A cysteine sits in a loop just ahead of a helix bearing two glutamates, and around it lies our site. The target is a bacterial thioredoxin-like fold domain-containing protein, and the binder is an antibody Fv.

Here is the target: MTAKRRIEIFSAGCAVCNEVVEQVKSMACPSCDITVLDMHEQSIAARAKVLGIKSLPAVVIDGKLADCCANRGIDESVLRAAGVGSPI

And here is the starting design: VH: EVQLVESGGGLVQPDGSLRLSCAVSGYSVSSIKILNWIRQTPGKGLEWVASVYRYGSTYYNPSVKGRITISRDGSKNTFYLQMNSLRAEDTAVYYCAKLDFTRSGSWFDVWGQGTLVTVSS VL: DIQLTQSPSSLSASVGDRVTITCRASKSLLIFGHNYLNWYQQKPGRAPKLLIYAASNLQSGVPSRFSGSGSGTDFTLTISSLQPEDFATYYCQQYYYNSVTFGQGTKVEIK

Backbone model:
């Protein structure tokens, strides 16, 4: 198995959520495994609560909530510092 | 200030094709995060047709999927709606509209004037 | 798919009247603390114009006689004192999980 950076995006399917998904995908490298998690599913919402997610969209990288997201989108520098776009 | 101007409407025969344009002024097309086409008829009211996101993803109303393509051309500062296999139910005024958004919601903040497409039956 | 049902479909009122238009969603639009419901005004021959966003926020440049209220599935647009320029059709609109829909519209006629 090839090691991959696990990127999980918690989304409600709103416009800002979809823009963030687009942006993360545009930054991703072959080492990134991106999963979009639907907050309308009970198990996903429960996990978001455990992680302390208070607003959407939220990005979790290798199990750690990234402090990336502003009212209108994401801070790419924060995601790059967490390893998005860097090969493993 | 952002302005959107539609063109390319007109009379077309069933199963025909038509390309609508949405010219952007006061703003680069690359700066518009989400552009939409919305159509309006007296019988169906306002109906969302398609969206294109800044990074290229597209979304379509299931009622038009497979027959309609939305795109952008940065060199002409223009968005397009390519419509194929046209039917009588596609007769409408077509608007392009910019979607603005925050984490609190999203709304169509800028609309063009509309262009009429008539599919003769 | 989320359906939006407006009531009434049309109404006639006099200048100065208080006008109330309702919009009912088939599913809750209260999503993680935010109501994804907007109101637009459309005059004949013109594109729709945003009045209210996120249920209750007045768009810049819109007269204060317009207000929005409600949450979840039931929303209301109110015109506190109807003016002659308010003759128009009003639409509610939602965007939820890549689904964009509009209400069928409410035509407001001035007596």
């Amino acid at each position: 198995m090839t090691a991959k950076r696990r990127i999980e995006i918690f989304s409600a399917g709103c416009a800002v959520c979809n823009e963030v998904v687009e942006q993360v995908k545009s930054m991703a490298c072959p080492s990134c495994d991106i999963t979009v998690l639907d907050m309308h599913e009970q198990s996903i919402a429960a996990r978001a609560k455990v992680l302390g997610i208070k607003s959407l969209p939220a990005v979790v990288i290798d199990g750690k909530l990234a402090d990336c997201c502003a009212n209108r989108g994401i801070d790419e520098s924060v995601l790059r510092a967490a390893g998005v776009g860097s090969p493993i | 200030e952002v302005q959107l101007v539609e063109s390319g409407g007109g009379l077309v025969q069933p199963d025909g094709s038509l390309r609508l344009s949405c010219a952007v002024s006061g703003y680069s097309v690359s700066s518009i995060k989400i552009l939409n086409w919305i159509r309006q008829t007296p019988g169906k009211g306002l109906e969302w047709v398609a969206s294109v996101y800044r990074y290229g993803s597209t979304y379509y109303n299931p009622s038009v999927k497979g027959r309609i393509t939305i795109s952008r051309d940065g060199s002409k500062n223009t968005f397009y709606l390519q419509m194929n296999s046209l039917r009588a139910e596609d007769t409408a005024v077509y608007y392009c509209a910019k979607l603005d958004f925050t984490r609190s919601g999203s709304w169509f903040d800028v609309w063009g004037q509309g262009t009429l497409v008539t599919v003769s039956s | 798919d989320i359906q939006l049902t407006q009531s009434p479909s049309s109404l006639s009122a006099s200048v100065g009247d208080r006008v109330t238009i309702t919009c009912r969603a088939s599913k809750s639009l209260l999503i993680f603390g935010h109501n994804y419901l907007n109101w637009y005004q459309q005059k004949p021959g013109r594109a729709p114009k945003l009045l209210i966003y996120a249920a209750s926020n007045l768009q810049s440049g819109v007269p204060s006689r317009f207000s929005g209220s409600g949450s979840g599935t039931d929303f209301t647009l109110t015109i506190s004192s109807l003016q002659p320029e308010d003759f128009a059709t009003y639409y509610c609109q939602q965007y939820y999980y890549n689904s964009v829909t509009f209400g069928q519209g409410t035509k407001v006629e001035i007596k």

Every structure and outcome I describe is a model's prediction, untested by experiment. H: and L: mark the antibody's heavy and light chains, each numbered sequentially, and target residues have no prefix. Each mutant is compared with the parent, the best design so far.

We begin with H:Tyr53 to Arg. This CDR-H2 tyrosine lies against Asn18, Glu19 and Glu22, hydrogen-bonding to Asn18. The mutant ranks about level with the parent. Arginine trades that bond for one to the Ala15 backbone and a salt bridge with Glu19, perhaps an even exchange.

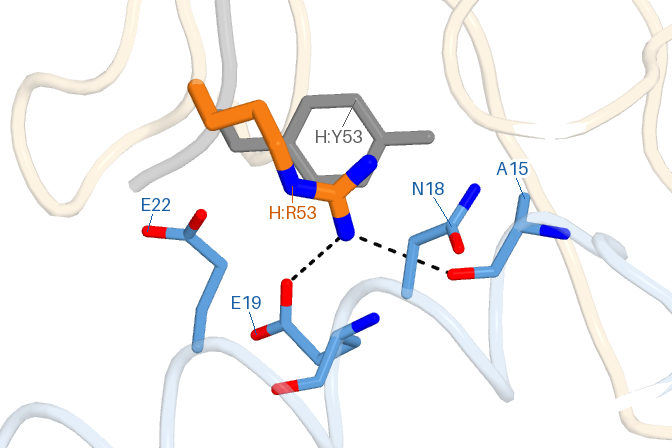
H:Tyr53 to Arg beside Ala15, Asn18, Glu19 and Glu22, with the old side chain gray, the new orange and target residues blue. Dashes in these pictures mark polar contacts in a single prediction; the description keeps to bonds found in a majority of the models.

Next come H:Lys33 to Asn and H:Arg103 to Trp. The lysine touches Glu19 and bonds to the Arg72 backbone, while the CDR-H3 arginine hydrogen-bonds to Ser55, Pro57, Ala70 and Asn71. This pair ranks far lower. No reliable pose emerges, plausibly because so many hydrogen-bond donors disappear.

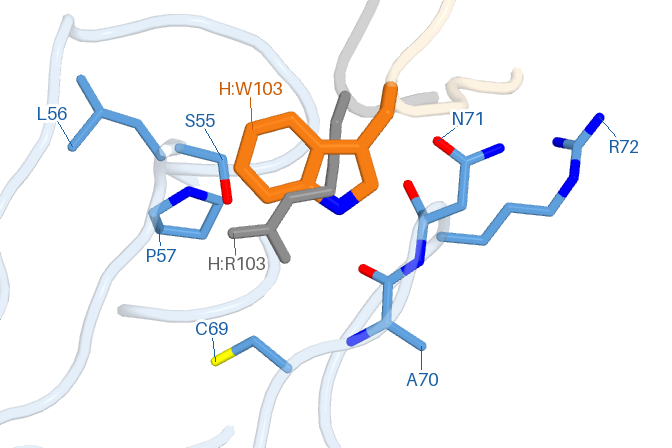
H:Arg103 to Trp, overlaid on the parent's pose, near Ser55, Pro57 and Asn71.

Now take H:Tyr53 to Ser, on the helix, with L:Ile31 to Ser, where CDR-L1 touches Ala12. Predicted binding diminishes sharply. The antibody's placement becomes uncertain, and two small serines may leave too little surface for packing.

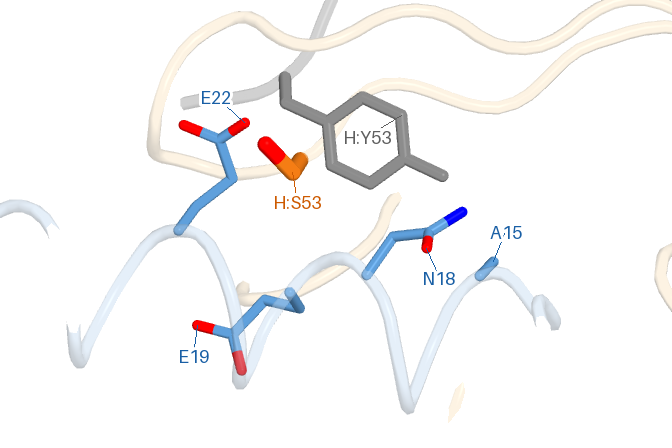
H:Tyr53 to Ser beside Asn18, Glu19 and Glu22.

What about H:Tyr53 to Phe with H:Phe101 to Arg? The original H:Phe101 covers Ala15, Val16 and Glu19. The mutant ranks far lower, without a dependable pose. Since position 53 tolerates even arginine, I suspect the charge placed against nonpolar Ala15 and Val16, though neither mutation is isolated.

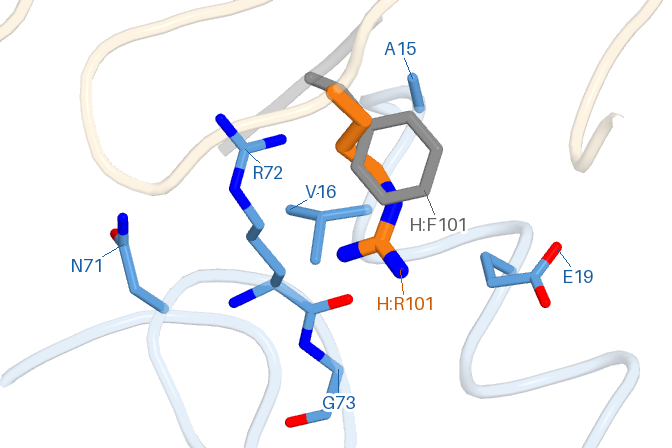
H:Phe101 to Arg, overlaid on the parent's pose, near Ala15, Val16, Glu19 and Arg72.

H:Ser57 to Ile replaces a hydrogen-bond partner of Glu22, and H:Arg103 to Glu replaces the arginine reaching Ser55 and Pro57. Together they rank lower. The pose is unresolved, but neither new side chain would donate the old hydrogen bonds, a likely cost.

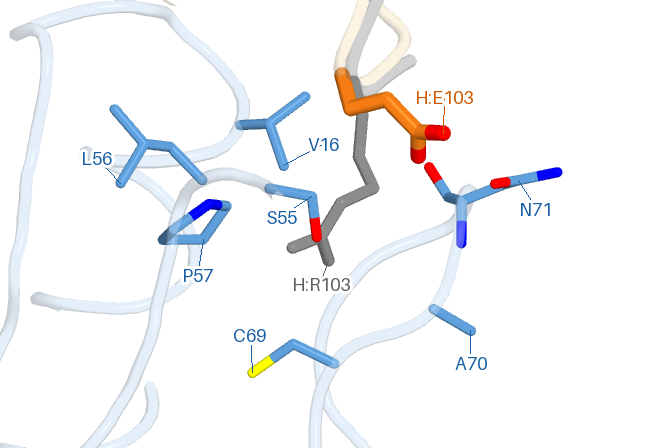
H:Arg103 to Glu near Ser55, Pro57, Ala70 and Asn71.

Back on the helix, H:Tyr53 to Leu comes with H:Thr102 to Val, whose threonine touches Asn71 and Arg72. The ranking hardly moves. The pose shifts, yet both positions keep their packing partners, suggesting that neither hydroxyl is essential.

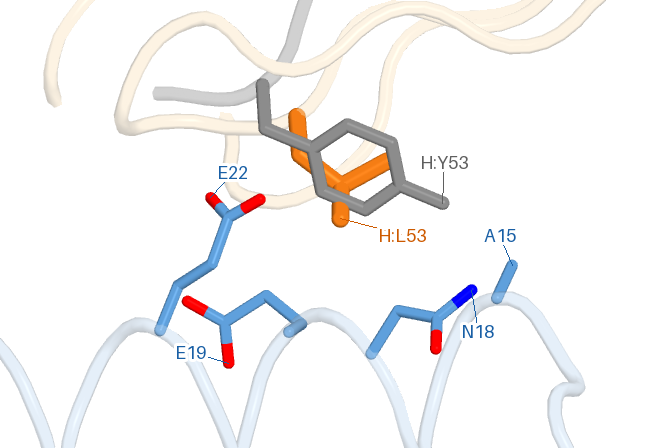
H:Tyr53 to Leu beside Asn18, Glu19 and Glu22.

In CDR-L3, consider L:Asn98 to Met. The asparagine hydrogen-bonds to Asn18 and, backbone to backbone, to Gly13. Predicted binding is essentially unchanged. Methionine only grazes both, so these bonds seem dispensable. Our parent is still the starting design.

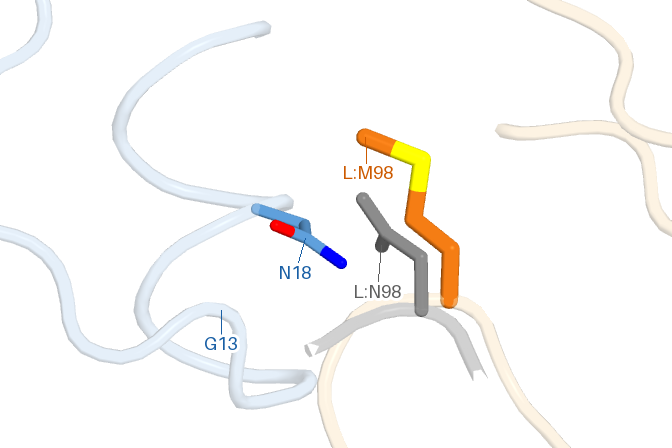
L:Asn98 to Met beside Gly13 and Asn18.

H:Phe101 to Leu and L:Tyr95 to His change two rings that both touch Ala15. This mutant ranks higher and becomes the parent. Leucine retains Ala15, Val16 and Glu19, while histidine just brushes Ala15. Smaller residues may fit more comfortably here, though we cannot apportion the credit.

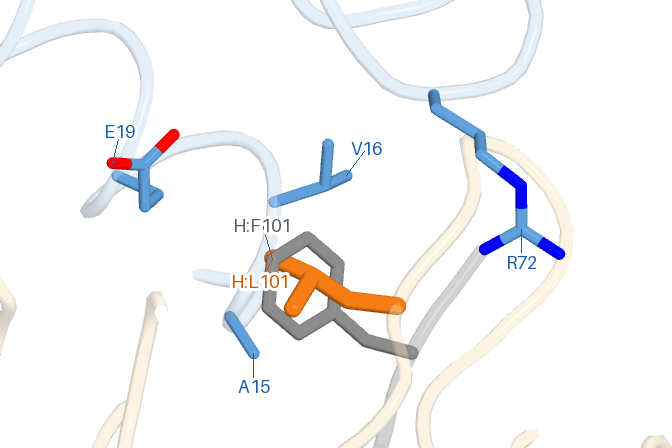
H:Phe101 to Leu beside Ala15, Val16, Glu19 and Arg72.

Next door is L:Tyr96 to Ser. The tyrosine leans on His40 and hydrogen-bonds to it and to the Ala12 backbone. The mutation is predicted to boost binding, and we carry it forward. Serine bonds to His40 through its backbone, and CDR-H2 gains backbone bonds to Glu22, although some heavy-chain contacts with Ser55 and Arg72 drop out. Removing the ring may let the antibody settle differently.

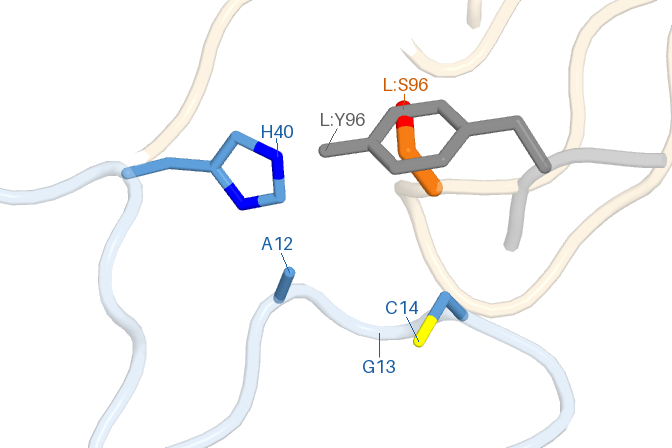
L:Tyr96 to Ser beside Ala12, Gly13, Cys14 and His40.

Now three together: H:Thr102 to Asn, L:Ile31 to Glu and L:His95 to Asp. In this parent, the threonine skims Arg72, the isoleucine meets Ala12, Met39 and His40, and the histidine touches Cys14 and Ala15. The result is roughly a tie, so the parent stays. Asparagine rests on Arg72, glutamate moves to Leu56, and aspartate adds a bond to the Ala15 backbone. Gains may offset losses.

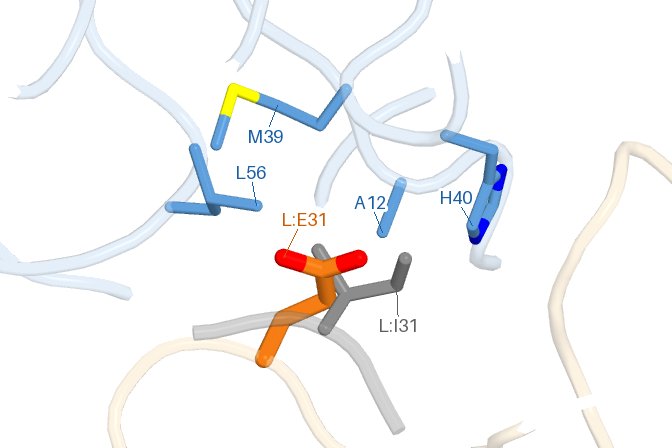
L:Ile31 to Glu near Ala12, Met39, His40 and Leu56.

Another mutant combines H:Ile34 to Val, L:Phe32 to Leu and L:Asn57 to Thr. The isoleucine touches Ala15, the phenylalanine spans Met39, Ala48, Lys49, Ile53 and Lys54, and the asparagine has no lasting contact. It ranks higher, and all three enter the parent. Leucine lies along Met39 and the loop from Ile53 to Leu56, while neither valine nor threonine holds the target. That makes leucine's fit a plausible but unproven cause.

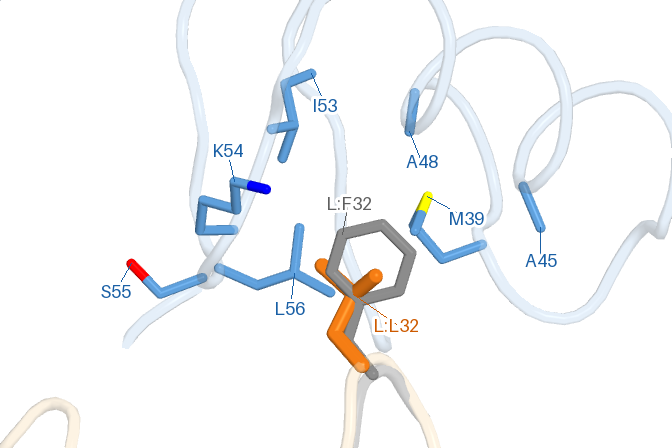
L:Phe32 to Leu near Met39, Ile53, Lys54, Ser55 and Leu56.

Then we have L:Ser96 to Tyr, where serine now bonds to His40 and the Ala12 backbone. This reversal ranks lower. Tyrosine touches both residues but loses the Ala12 bond. Two single-mutation comparisons now favor serine, probably because it fits closer to that backbone.

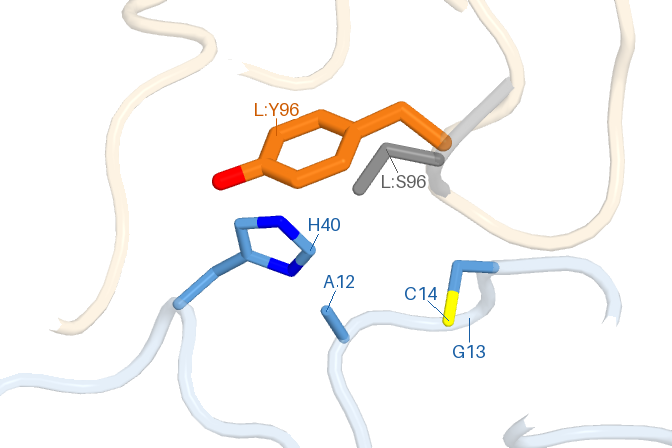
L:Ser96 to Tyr beside Ala12 and His40.

Consider H:Tyr59 to His, H:Leu101 to Met and L:Leu32 to Ile. The tyrosine touches Asn18, and the leucines cover the helix and the Ile53 loop, respectively. The combination is predicted to diminish binding. Histidine scarcely reaches Asn18, methionine loses Glu19, and isoleucine loses Ile53 and Ser55. Several bonds to Glu22 also go, so the cost may be shared.

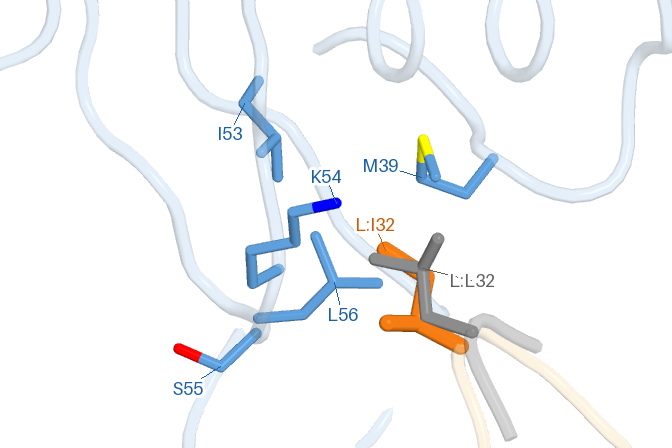
L:Leu32 to Ile near Met39, Ile53, Ser55 and Leu56.

H:Leu101 to Phe comes with L:His95 to Thr. The leucine covers Ala15, Val16 and Glu19, and the histidine Cys14 and Ala15. This one ranks lower. Phenylalanine keeps leucine's partners, but threonine makes only glancing contact. Either extra bulk or lost packing could be responsible.

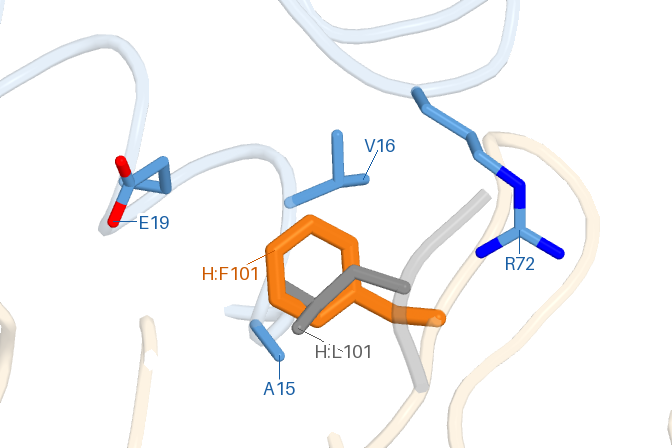
H:Leu101 to Phe beside Ala15, Val16, Glu19 and Arg72.

Now try H:Lys33 to His, L:Ser28 to Leu and L:Tyr36 to Met. The lysine reaches Glu19 and the Arg72 backbone, the serine grazes His40, and the tyrosine covers Ala12 and our opening cysteine, Cys14. The mutant ranks far lower. Histidine bonds to Glu19 but loses Arg72, leucine still only grazes His40, and methionine loses Cys14. Either lost contact may matter.

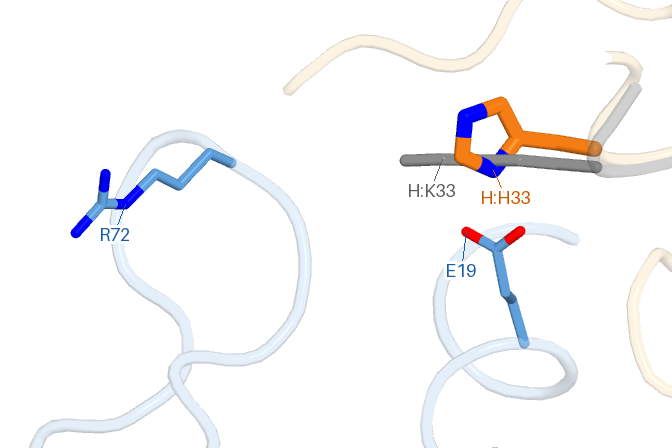
H:Lys33 to His beside Glu19 and Arg72.

H:Leu101 to Phe, on the helix, also appears with L:Ile31 to Asn, where isoleucine meets Ala12, Met39 and His40. Predicted binding diminishes greatly. Phenylalanine keeps the helix contacts, asparagine exchanges Met39 and His40 for Leu56, and L:His95 loses Cys14. Glutamate at L:31 is tolerated in other company despite similar losses, so the contacts don't fully explain this drop.

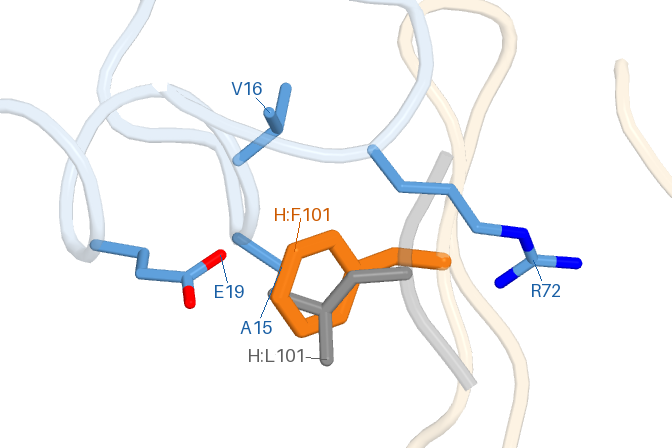
H:Leu101 to Phe with Ala15, Val16, Glu19 and Arg72.

The best design therefore carries H:Ile34 to Val, H:Phe101 to Leu, L:Phe32 to Leu, L:Asn57 to Thr, L:Tyr95 to His and L:Tyr96 to Ser. It ranks far higher than the start, with a confidently predicted interface.

Here is its sequence: VH: EVQLVESGGGLVQPDGSLRLSCAVSGYSVSSIKVLNWIRQTPGKGLEWVASVYRYGSTYYNPSVKGRITISRDGSKNTFYLQMNSLRAEDTAVYYCAKLDLTRSGSWFDVWGQGTLVTVSS VL: DIQLTQSPSSLSASVGDRVTITCRASKSLLILGHNYLNWYQQKPGRAPKLLIYAASTLQSGVPSRFSGSGSGTDFTLTISSLQPEDFATYYCQQHSYNSVTFGQGTKVEIK

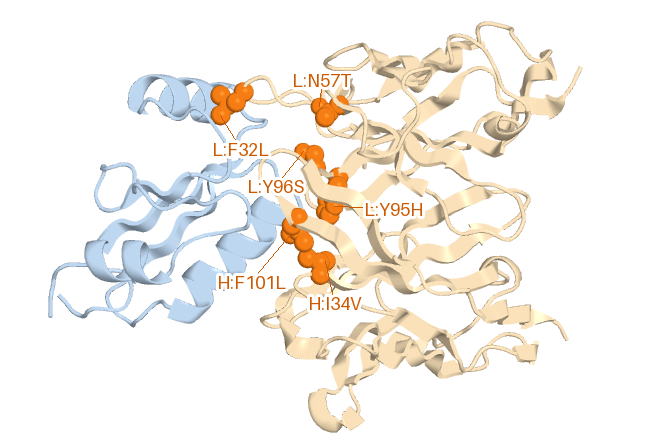
The final complex, with the target pale blue, the binder pale orange and mutated side chains as orange spheres.

So what does this target want? The predictions favor moderate nonpolar side chains on two patches: leucine at H:101 over Ala15 and Val16, and leucine at L:32 between Met39 and Leu56, though both arrive with other mutations. The clearest preference is for small, polar serine at L:96, beside Ala12 and His40.

They also favor keeping L:Tyr36 and L:His95 against Cys14, CDR-H2 hydrogen bonds to Glu22, and long, positive donors at H:33 and H:103, with H:Asp100 paired to Arg72. H:53 and L:98 look more forgiving. What they suggest avoiding is a large ring at L:96, charge or extra bulk at H:101, shrinking H:53 and L:31 together, and stripping away the donors that reach the target's backbone.